# Mutating a minibinder against a CBS domain-containing protein

The target is a CBS domain-containing protein from Planctomycetota.

Target sequence: MYETKAIMSRDVVHVHPETPIGQVLELLIENDITGVPVVESDGELVGIVTEKDMIGLLVGQETPSGTARDYMTEEVLSFDENDDIIAVCECLTKNHLRRVPILSDGRLVGIISRRDLIKYIMEPIDR

Starting binder sequence: MTKEEIIKKIMEKYNMTEEDVIMLAILFDPAIKFGGDDEEYFEEIEEKYPDLIELLKEYVELQ

This is the structural model for those sequences.
């Protein structure tokens, strides 16, 4: 049985609730990602900002205003680092998700993607 | 072939555990589209391991 913490990526691009939304947009573009976790100073996951949340900004305003808190979705699908990895695989596939945040006591400690899972399983045979 | 026979064949040919094969079958479900950079990565795997992908497709389709 694989543990989620053994596979997850620990270098997670994230923002804070006070992060200006323009910087959030830059991060999404620079990292080629469709959503970014929002964490408090203690690491607690409090939301996610997606490209979909920002579409109105891209069309309607010359200069974006507000912060990640103003645009984030507070209900985030996530898993604990000790959760069964099969459950993570099923969630990603059934919900058509690219990735999910991984938590330890509510704090963001990693992120895991379908790509990460496949890469991990395939790594021994790629040699 | 049966599902059990497909799993055994993949395990033997690629030196994988049964758990590895089941995880791949879940992750490579053909009913689910990959997007963005993930699609290109998965296409590369299909090109490099066409026999594996064919066996996984057969396994999924037997349900």
């Amino acid at each position: 049985m694989y543990e989620t913490k053994a596979i997850m990526s620990r270098d997670v691009v994230h923002v804070h609730p006070e992060t200006p939304i323009g910087q959030v947009l830059e991060l999404l573009i620079e990292n080629d990602i469709t959503g970014v976790p929002v964490v408090e100073s203690d690491g607690e996951l409090v939301g996610i900002v997606t490209e979909k949340d920002m579409i109105g900004l891209l069309v309607g305003q010359e200069t974006p205003s507000g912060t990640a808190r103003d645009y984030m979705t507070e209900e985030v699908l996530s898993f604990d680092e000790n959760d069964d990895i099969i459950a993570v695989c099923e969630c990603l596939t059934k919900n058509h998700l690219r990735r999910v945040p991984i938590l330890s006591d509510g704090r963001l400690v990693g992120i895991i993607s379908r790509r990460d899972l496949i890469k991990y399983i395939m790594e021994p045979i790629d040699r | 072939m049966t599902k059990e026979e497909i799993i055994k064949k993949i395990m033997e040919k690629y030196n994988m555990t049964e758990e590895d094969v089941i995880m791949l079958a879940i992750l490579f479900d053909p009913a689910i589209k990959f997007g963005g950079d993930d699609e290109e990565y998965f296409e590369e795997i299909e090109e490099k391991y066409p026999d594996l992908i064919e066996l996984l497709k057969e396994y999924v389709e037997l349900q």

All structures and binding effects described here are computed predictions, and none has been measured.

## Ile32→Met

Ile32, in the binder's second helix, rests against the target's Thr93 and His96. Methionine leaves predicted binding about the same, so the starting sequence remains the working design. The new side chain lies against the target's Arg114 instead, apparently an even trade.

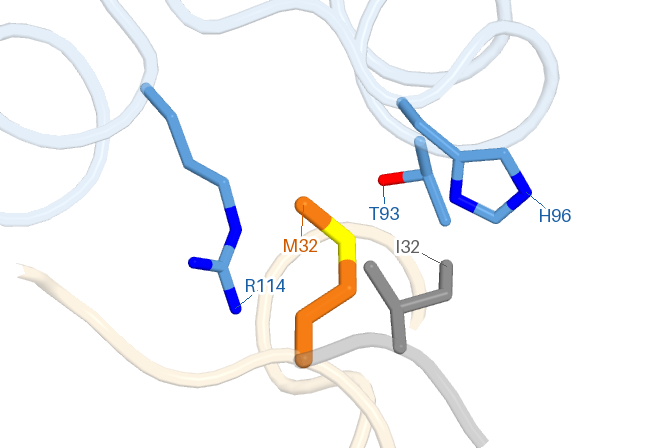
Ile32→Met, with the old side chain in gray, the new one in orange, and the target's Thr93, His96 and Arg114 in blue. Each close-up shows one of several predicted models, with close polar atoms joined by dashes; only those that persist from model to model count as bonds in the text.

## Phe28→Ile

Phe28, also in helix 2, touches the target's Ile118. This mutant is predicted to bind about as well and is set aside. Isoleucine only grazes Ile118, which suggests that the ring's contact is dispensable.

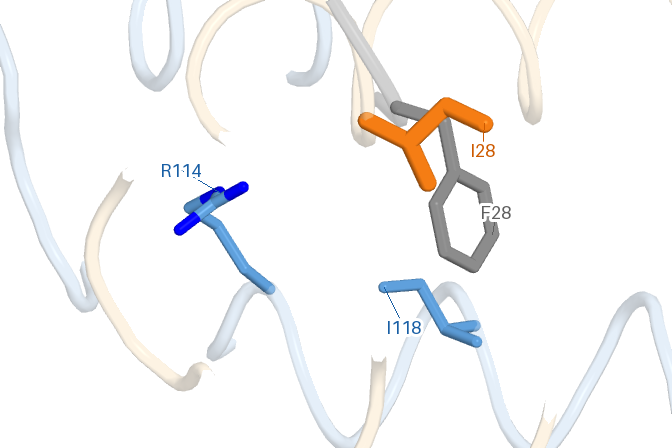
Phe28→Ile beside the target's Arg114 and Ile118.

## Asp20→Phe

Asp20 in helix 2 hydrogen-bonds to the target's Tyr2 and touches Ile121. Phenylalanine makes no clear difference to predicted binding, and Asp20 stays. The ring meets the target's Tyr120 and Ile121, but losing the hydrogen bond and some nearby packing may cancel any benefit.

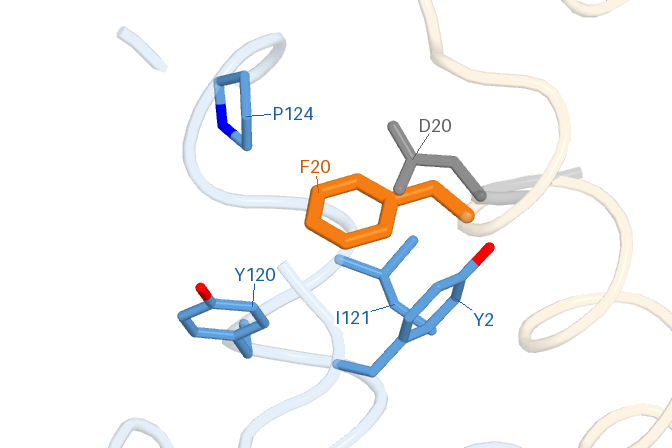
Asp20→Phe with the target's Tyr2, Tyr120, Ile121 and Pro124.

## Met16→Gln + Leu24→Ala + Leu27→Phe

The binder's loop residue Met16 brushes the target's Ile121, Met122 and Ile125. In helix 2, Leu24 contacts the target's Ile121 and Met122, while Leu27 sits among Cys89, Leu117 and Ile118.

Together, the mutations are predicted to diminish binding sharply, and they are dropped. No reliable bound structure emerges, so there are no new contacts to read. Disturbing three hydrophobic side chains may be too much, but this mutant cannot separate their effects.

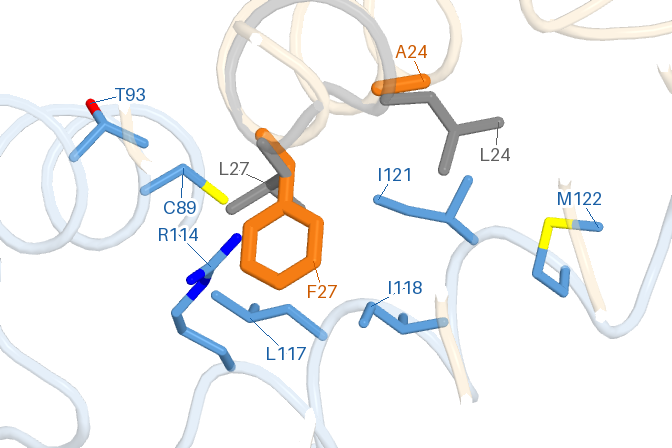
Leu27→Phe and Leu24→Ala, with target residues including Cys89, Leu117, Ile118, Ile121 and Met122.

## Leu27→Phe + Lys48→Arg

Here the mutation of Leu27, against the target's Cys89, Leu117 and Ile118, is paired with one at Lys48 in helix 3, which forms a salt bridge to the target's Asp126. The pair is predicted to diminish binding and is not kept.

Arginine preserves the bridge. Phenylalanine adds a contact with the target's Arg114, but the backbone of the binder's Ile26 loses its hydrogen bond to the target's Thr93. The larger ring may fit poorly here.

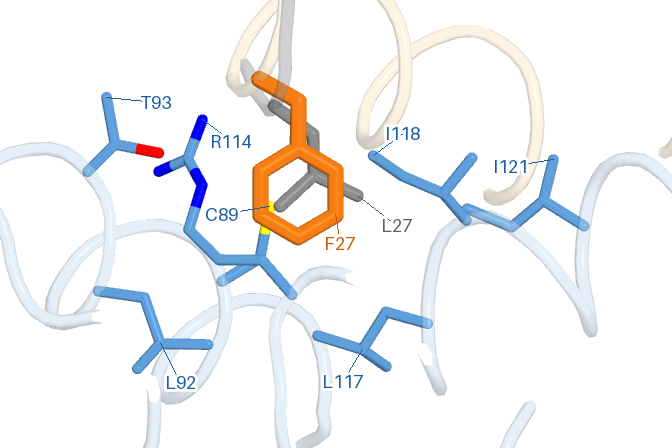
Leu27→Phe amid the target's Cys89, Thr93, Arg114, Leu117 and Ile118.

## Leu27→Ala

Alanine trims the side chain facing the target's Cys89, Leu117 and Ile118 to a methyl group. This is predicted to diminish binding, so leucine stays. Ala27 makes a backbone hydrogen bond to the target's Arg114 but no longer reaches Cys89, and the binder's Ile26 loses contacts with the target's Glu90 and Thr93. The site is probably underfilled.

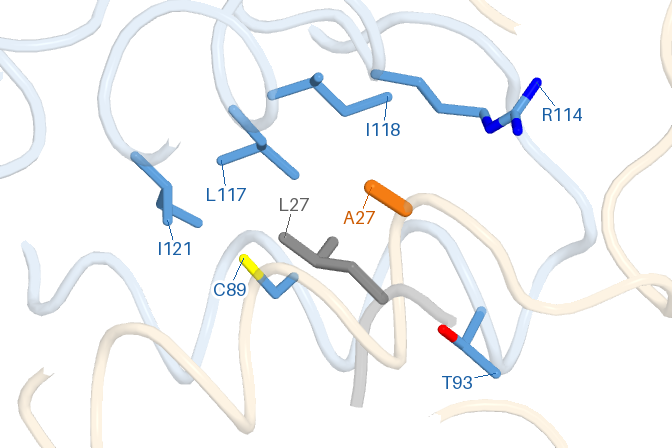
Leu27→Ala with the target's Cys89, Thr93, Arg114, Leu117 and Ile118.

## Phe42→Leu

Phe42 in helix 3 leans on the target's Arg114 and Ile118. Predicted binding holds steady with leucine, and the working design is unchanged. Leu42 has no lasting contact with the target, so this position seems to contribute little.

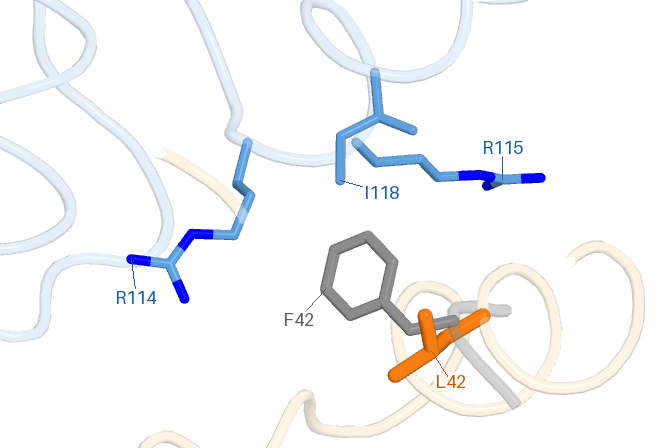
Phe42→Leu near the target's Arg114, Arg115 and Ile118.

## Ile45→Val

Further along helix 3, Ile45 lightly touches the target's Ile118 and Met122. Valine is predicted to be roughly neutral and is not adopted. It just skims Met122, and there was probably little packing to lose.

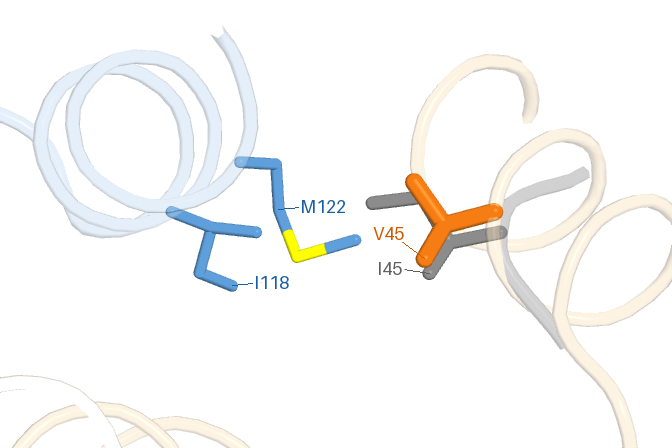
Ile45→Val beside the target's Ile118 and Met122.

## Asp20→Tyr + Phe28→Val + Tyr49→Trp

Asp20 contacts the target's Tyr2 and Ile121, and Phe28 its Ile118. The binder's loop residue Tyr49 lies against the target's Met122 and Ile125, hydrogen-bonding to Asp126 and the Ile125 backbone. The combination is predicted to diminish binding and is discarded.

The binder shifts on the target. Tyr20 meets the target's Tyr120 and Ile121, Val28 loses steady contact, and Trp49 touches the target's Ile121 and Met122 without either of tyrosine's hydrogen bonds. Those lost bonds are a plausible cause, though no mutation is isolated.

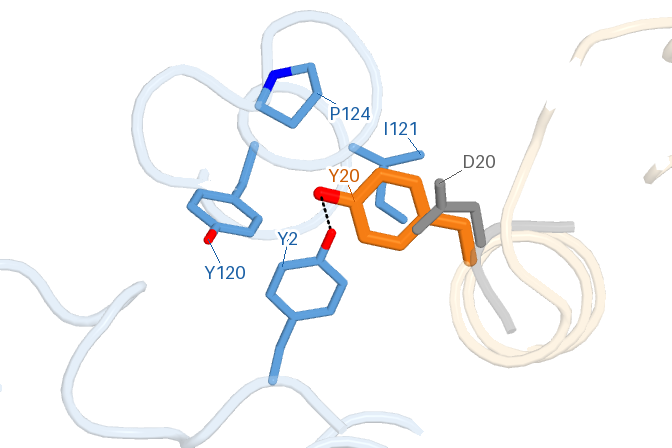
Asp20→Tyr with the target's Tyr2, Tyr120, Ile121 and Pro124.

## Leu27→Phe

Now phenylalanine alone replaces the leucine nestled against the target's Cys89, Leu117 and Ile118. It is predicted to diminish binding greatly, and Leu27 is retained. The binder cannot be placed with any confidence, consistent with a ring too bulky for the site. The contacts do not explain why the penalty is milder alongside Lys48→Arg.

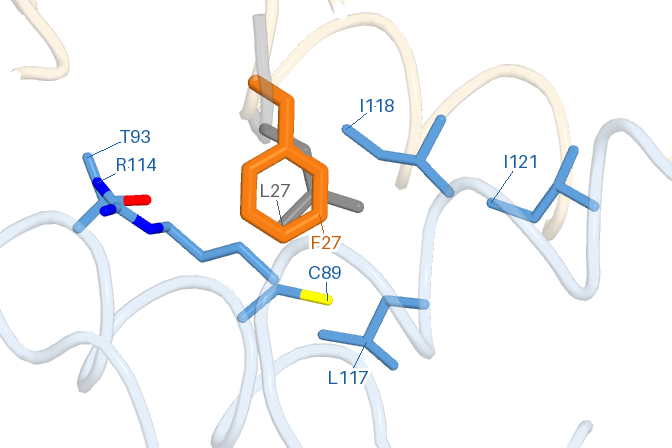
Leu27→Phe and the target's Cys89, Leu117, Ile118 and Ile121.

## Asp20→Ser

Serine shortens and neutralizes Asp20, which hydrogen-bonds to the target's Tyr2 and touches Ile121. The mutation is predicted to boost binding, and this mutant becomes the working design.

Ser20 keeps the hydrogen bond, and elsewhere the binder's Glu39 gains a salt bridge to the target's Arg114. Phenylalanine also removes the charge but brings no gain, so the advantage may lie in being both small and uncharged beside a largely hydrophobic surface.

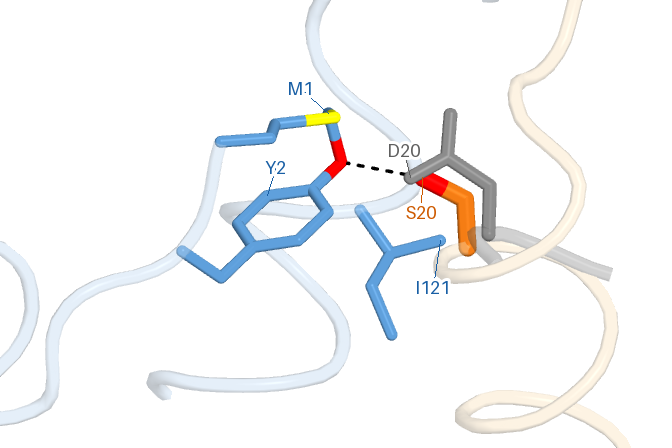
Asp20→Ser beside the target's Met1, Tyr2 and Ile121.

## Tyr14→Phe + Glu19→Ser + Pro30→Asp

Tyr14 in helix 1 contacts the target's Ile125. In helix 2, Glu19 touches the target's Tyr2 and Ile86 and sits near its similarly charged Asp84, while Pro30 rests on its Thr93. This set is predicted to boost binding strongly, and all three mutations join the working design.

Phe14 only brushes Ile125. Ser19 still touches Ile86 but brings no negative charge toward Asp84, and Asp30 keeps the Thr93 contact while adding a salt bridge to the target's Arg114. Better charge matching is a likely explanation, although each mutation's share is unknown.

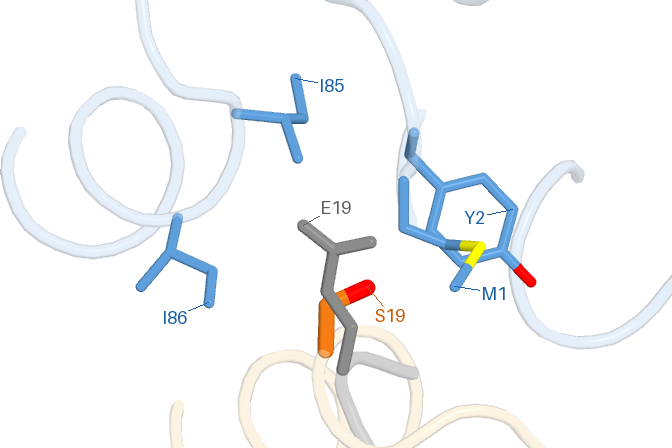
Glu19→Ser with the target's Met1, Tyr2, Ile85 and Ile86.

## Leu27→Ile

Leu27 now contacts the target's Cys89, Arg114, Leu117 and Ile118. Swapping in its isomer is predicted to diminish binding, so the working design stands. Ile27 misses Arg114, and the binder's Leu24 loses the target's Met122. Isoleucine branches closer to the backbone, suggesting that shape matters here as well as size.

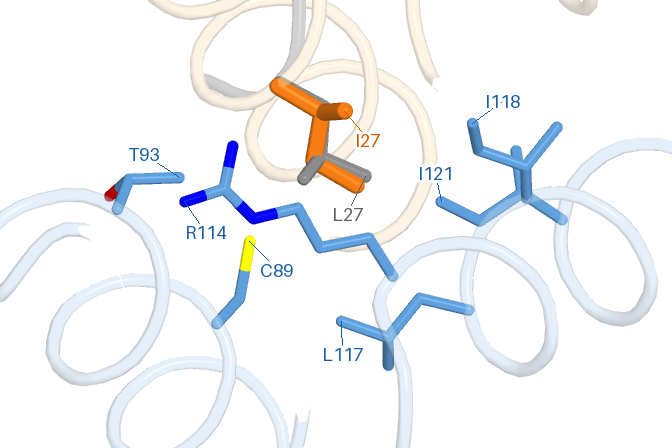
Leu27→Ile among the target's Cys89, Arg114, Leu117 and Ile118.

## Phe34→Tyr

Phe34 in helix 2 lies against the target's His96. Adding a hydroxyl has little predicted effect on binding, and the mutation is left out. Tyrosine makes the same contact, so either ring appears to serve.

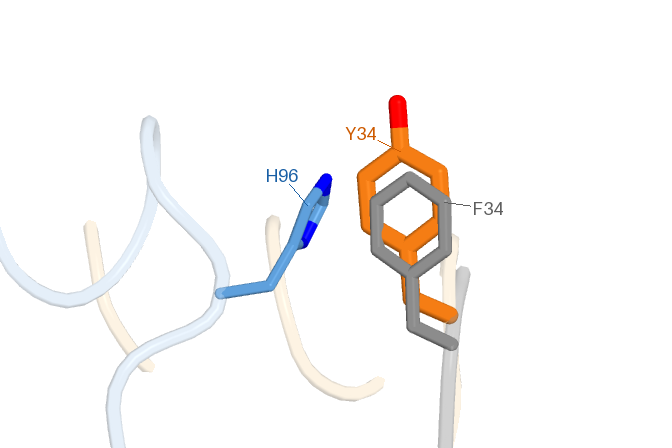
Phe34→Tyr next to the target's His96.

## Met16→Ile + Ala25→Ile

In the working design, Met16 touches the target's Ile125, while Ala25 in helix 2 has no persistent target contact. The two mutations are predicted to boost binding and are both carried forward.

Ile16 reaches the target's Pro124 as well as Ile125, and Ile25 stays off the interface. The gain could come from broader hydrophobic contact at position 16, from an effect of Ile25 within the binder, or from both.

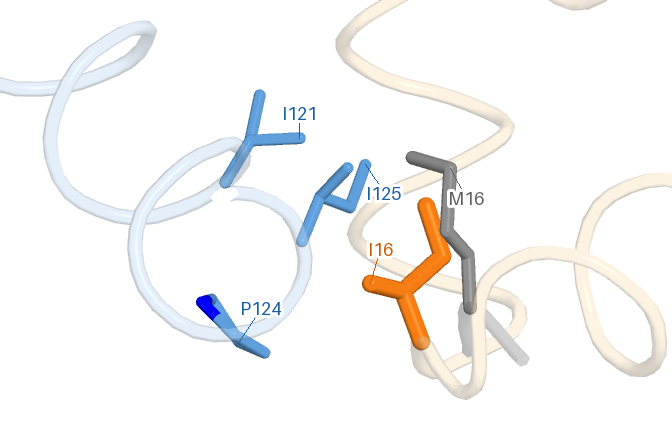
Met16→Ile with the target's Ile121, Pro124 and Ile125.

## Ser20→Asp

Ser20, which now rests on the target's Ile121, returns to aspartate. The reversal is predicted to diminish binding, and serine stays. Asp20 also touches Ile121, but the binder's neighboring Ser19 loses a hydrogen bond to the target's Glu3. A carboxylate may be unwelcome near these hydrophobic and acidic residues.

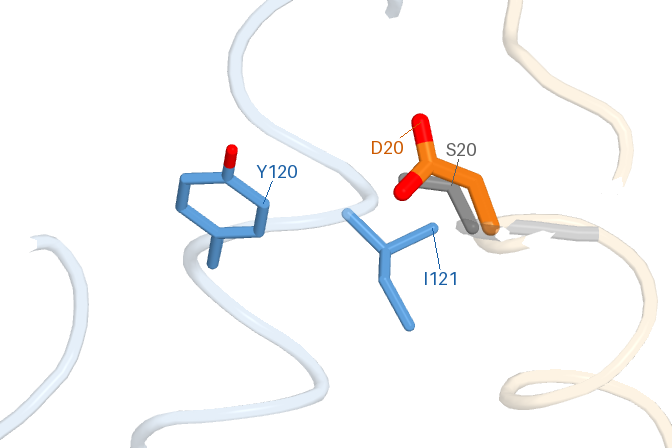
Ser20→Asp beside the target's Tyr120 and Ile121.

## Phe14→Leu + Ile16→Leu + Tyr49→Arg

All three binder residues touch the target's Ile125. Ile16 also reaches its Pro124, and Tyr49 contacts its Met122 while hydrogen-bonding to Asp126 and the Ile125 backbone. The mutations are predicted to diminish binding severely, and none is kept.

Each new side chain still meets Ile125, but Leu16 misses Pro124, and Arg49 gives up Met122 and both hydrogen bonds. The binder's Leu27 also loses the target's Leu117. These losses probably add up, though no single mutation can be blamed.

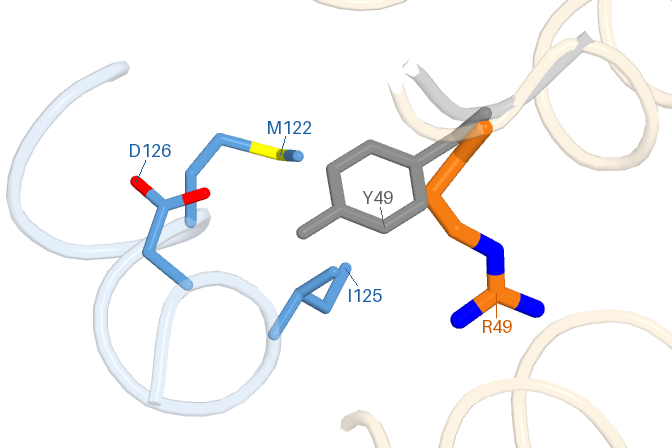
Tyr49→Arg with the target's Met122, Ile125 and Asp126.

## The final design

The best design carries Tyr14→Phe + Met16→Ile + Glu19→Ser + Asp20→Ser + Ala25→Ile + Pro30→Asp. It is predicted to bind far better than the starting design, with a confidently modelled interface.

Final binder sequence: MTKEEIIKKIMEKFNITESSVIMLIILFDDAIKFGGDDEEYFEEIEEKYPDLIELLKEYVELQ

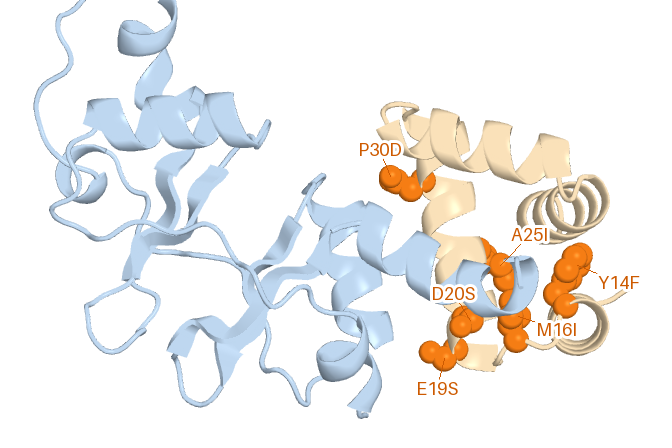
The final complex, with the target in pale blue, the binder in pale orange, and side chains that differ from the start as orange spheres.

## What this target wants from a binder

The predictions favor a hydrophobic face on helix 2, where Met23, Leu24, Ile26 and Leu27 cover the target's patch around Cys89, Leu117, Ile118 and Ile121. At position 27 they prefer leucine: smaller alanine, bulkier phenylalanine and differently branched isoleucine all diminish predicted binding.

Around that core, they favor small, uncharged serine at binder position 20 and disfavor aspartate there. Ser19 near the target's acidic residues and Asp30 opposite its Arg114 also look useful, although they are tested only as part of a group.

Near the target's Pro124 to Asp126, the favored arrangement has hydrophobic Phe14 and Ile16 on the binder, plus Tyr49 for packing and hydrogen bonds. Both combinations that replace this tyrosine diminish predicted binding, so keeping it is the safer choice. Binder positions 28, 32, 34, 42 and 45 seem more forgiving, each accepting the conservative mutation tried alone with little predicted change.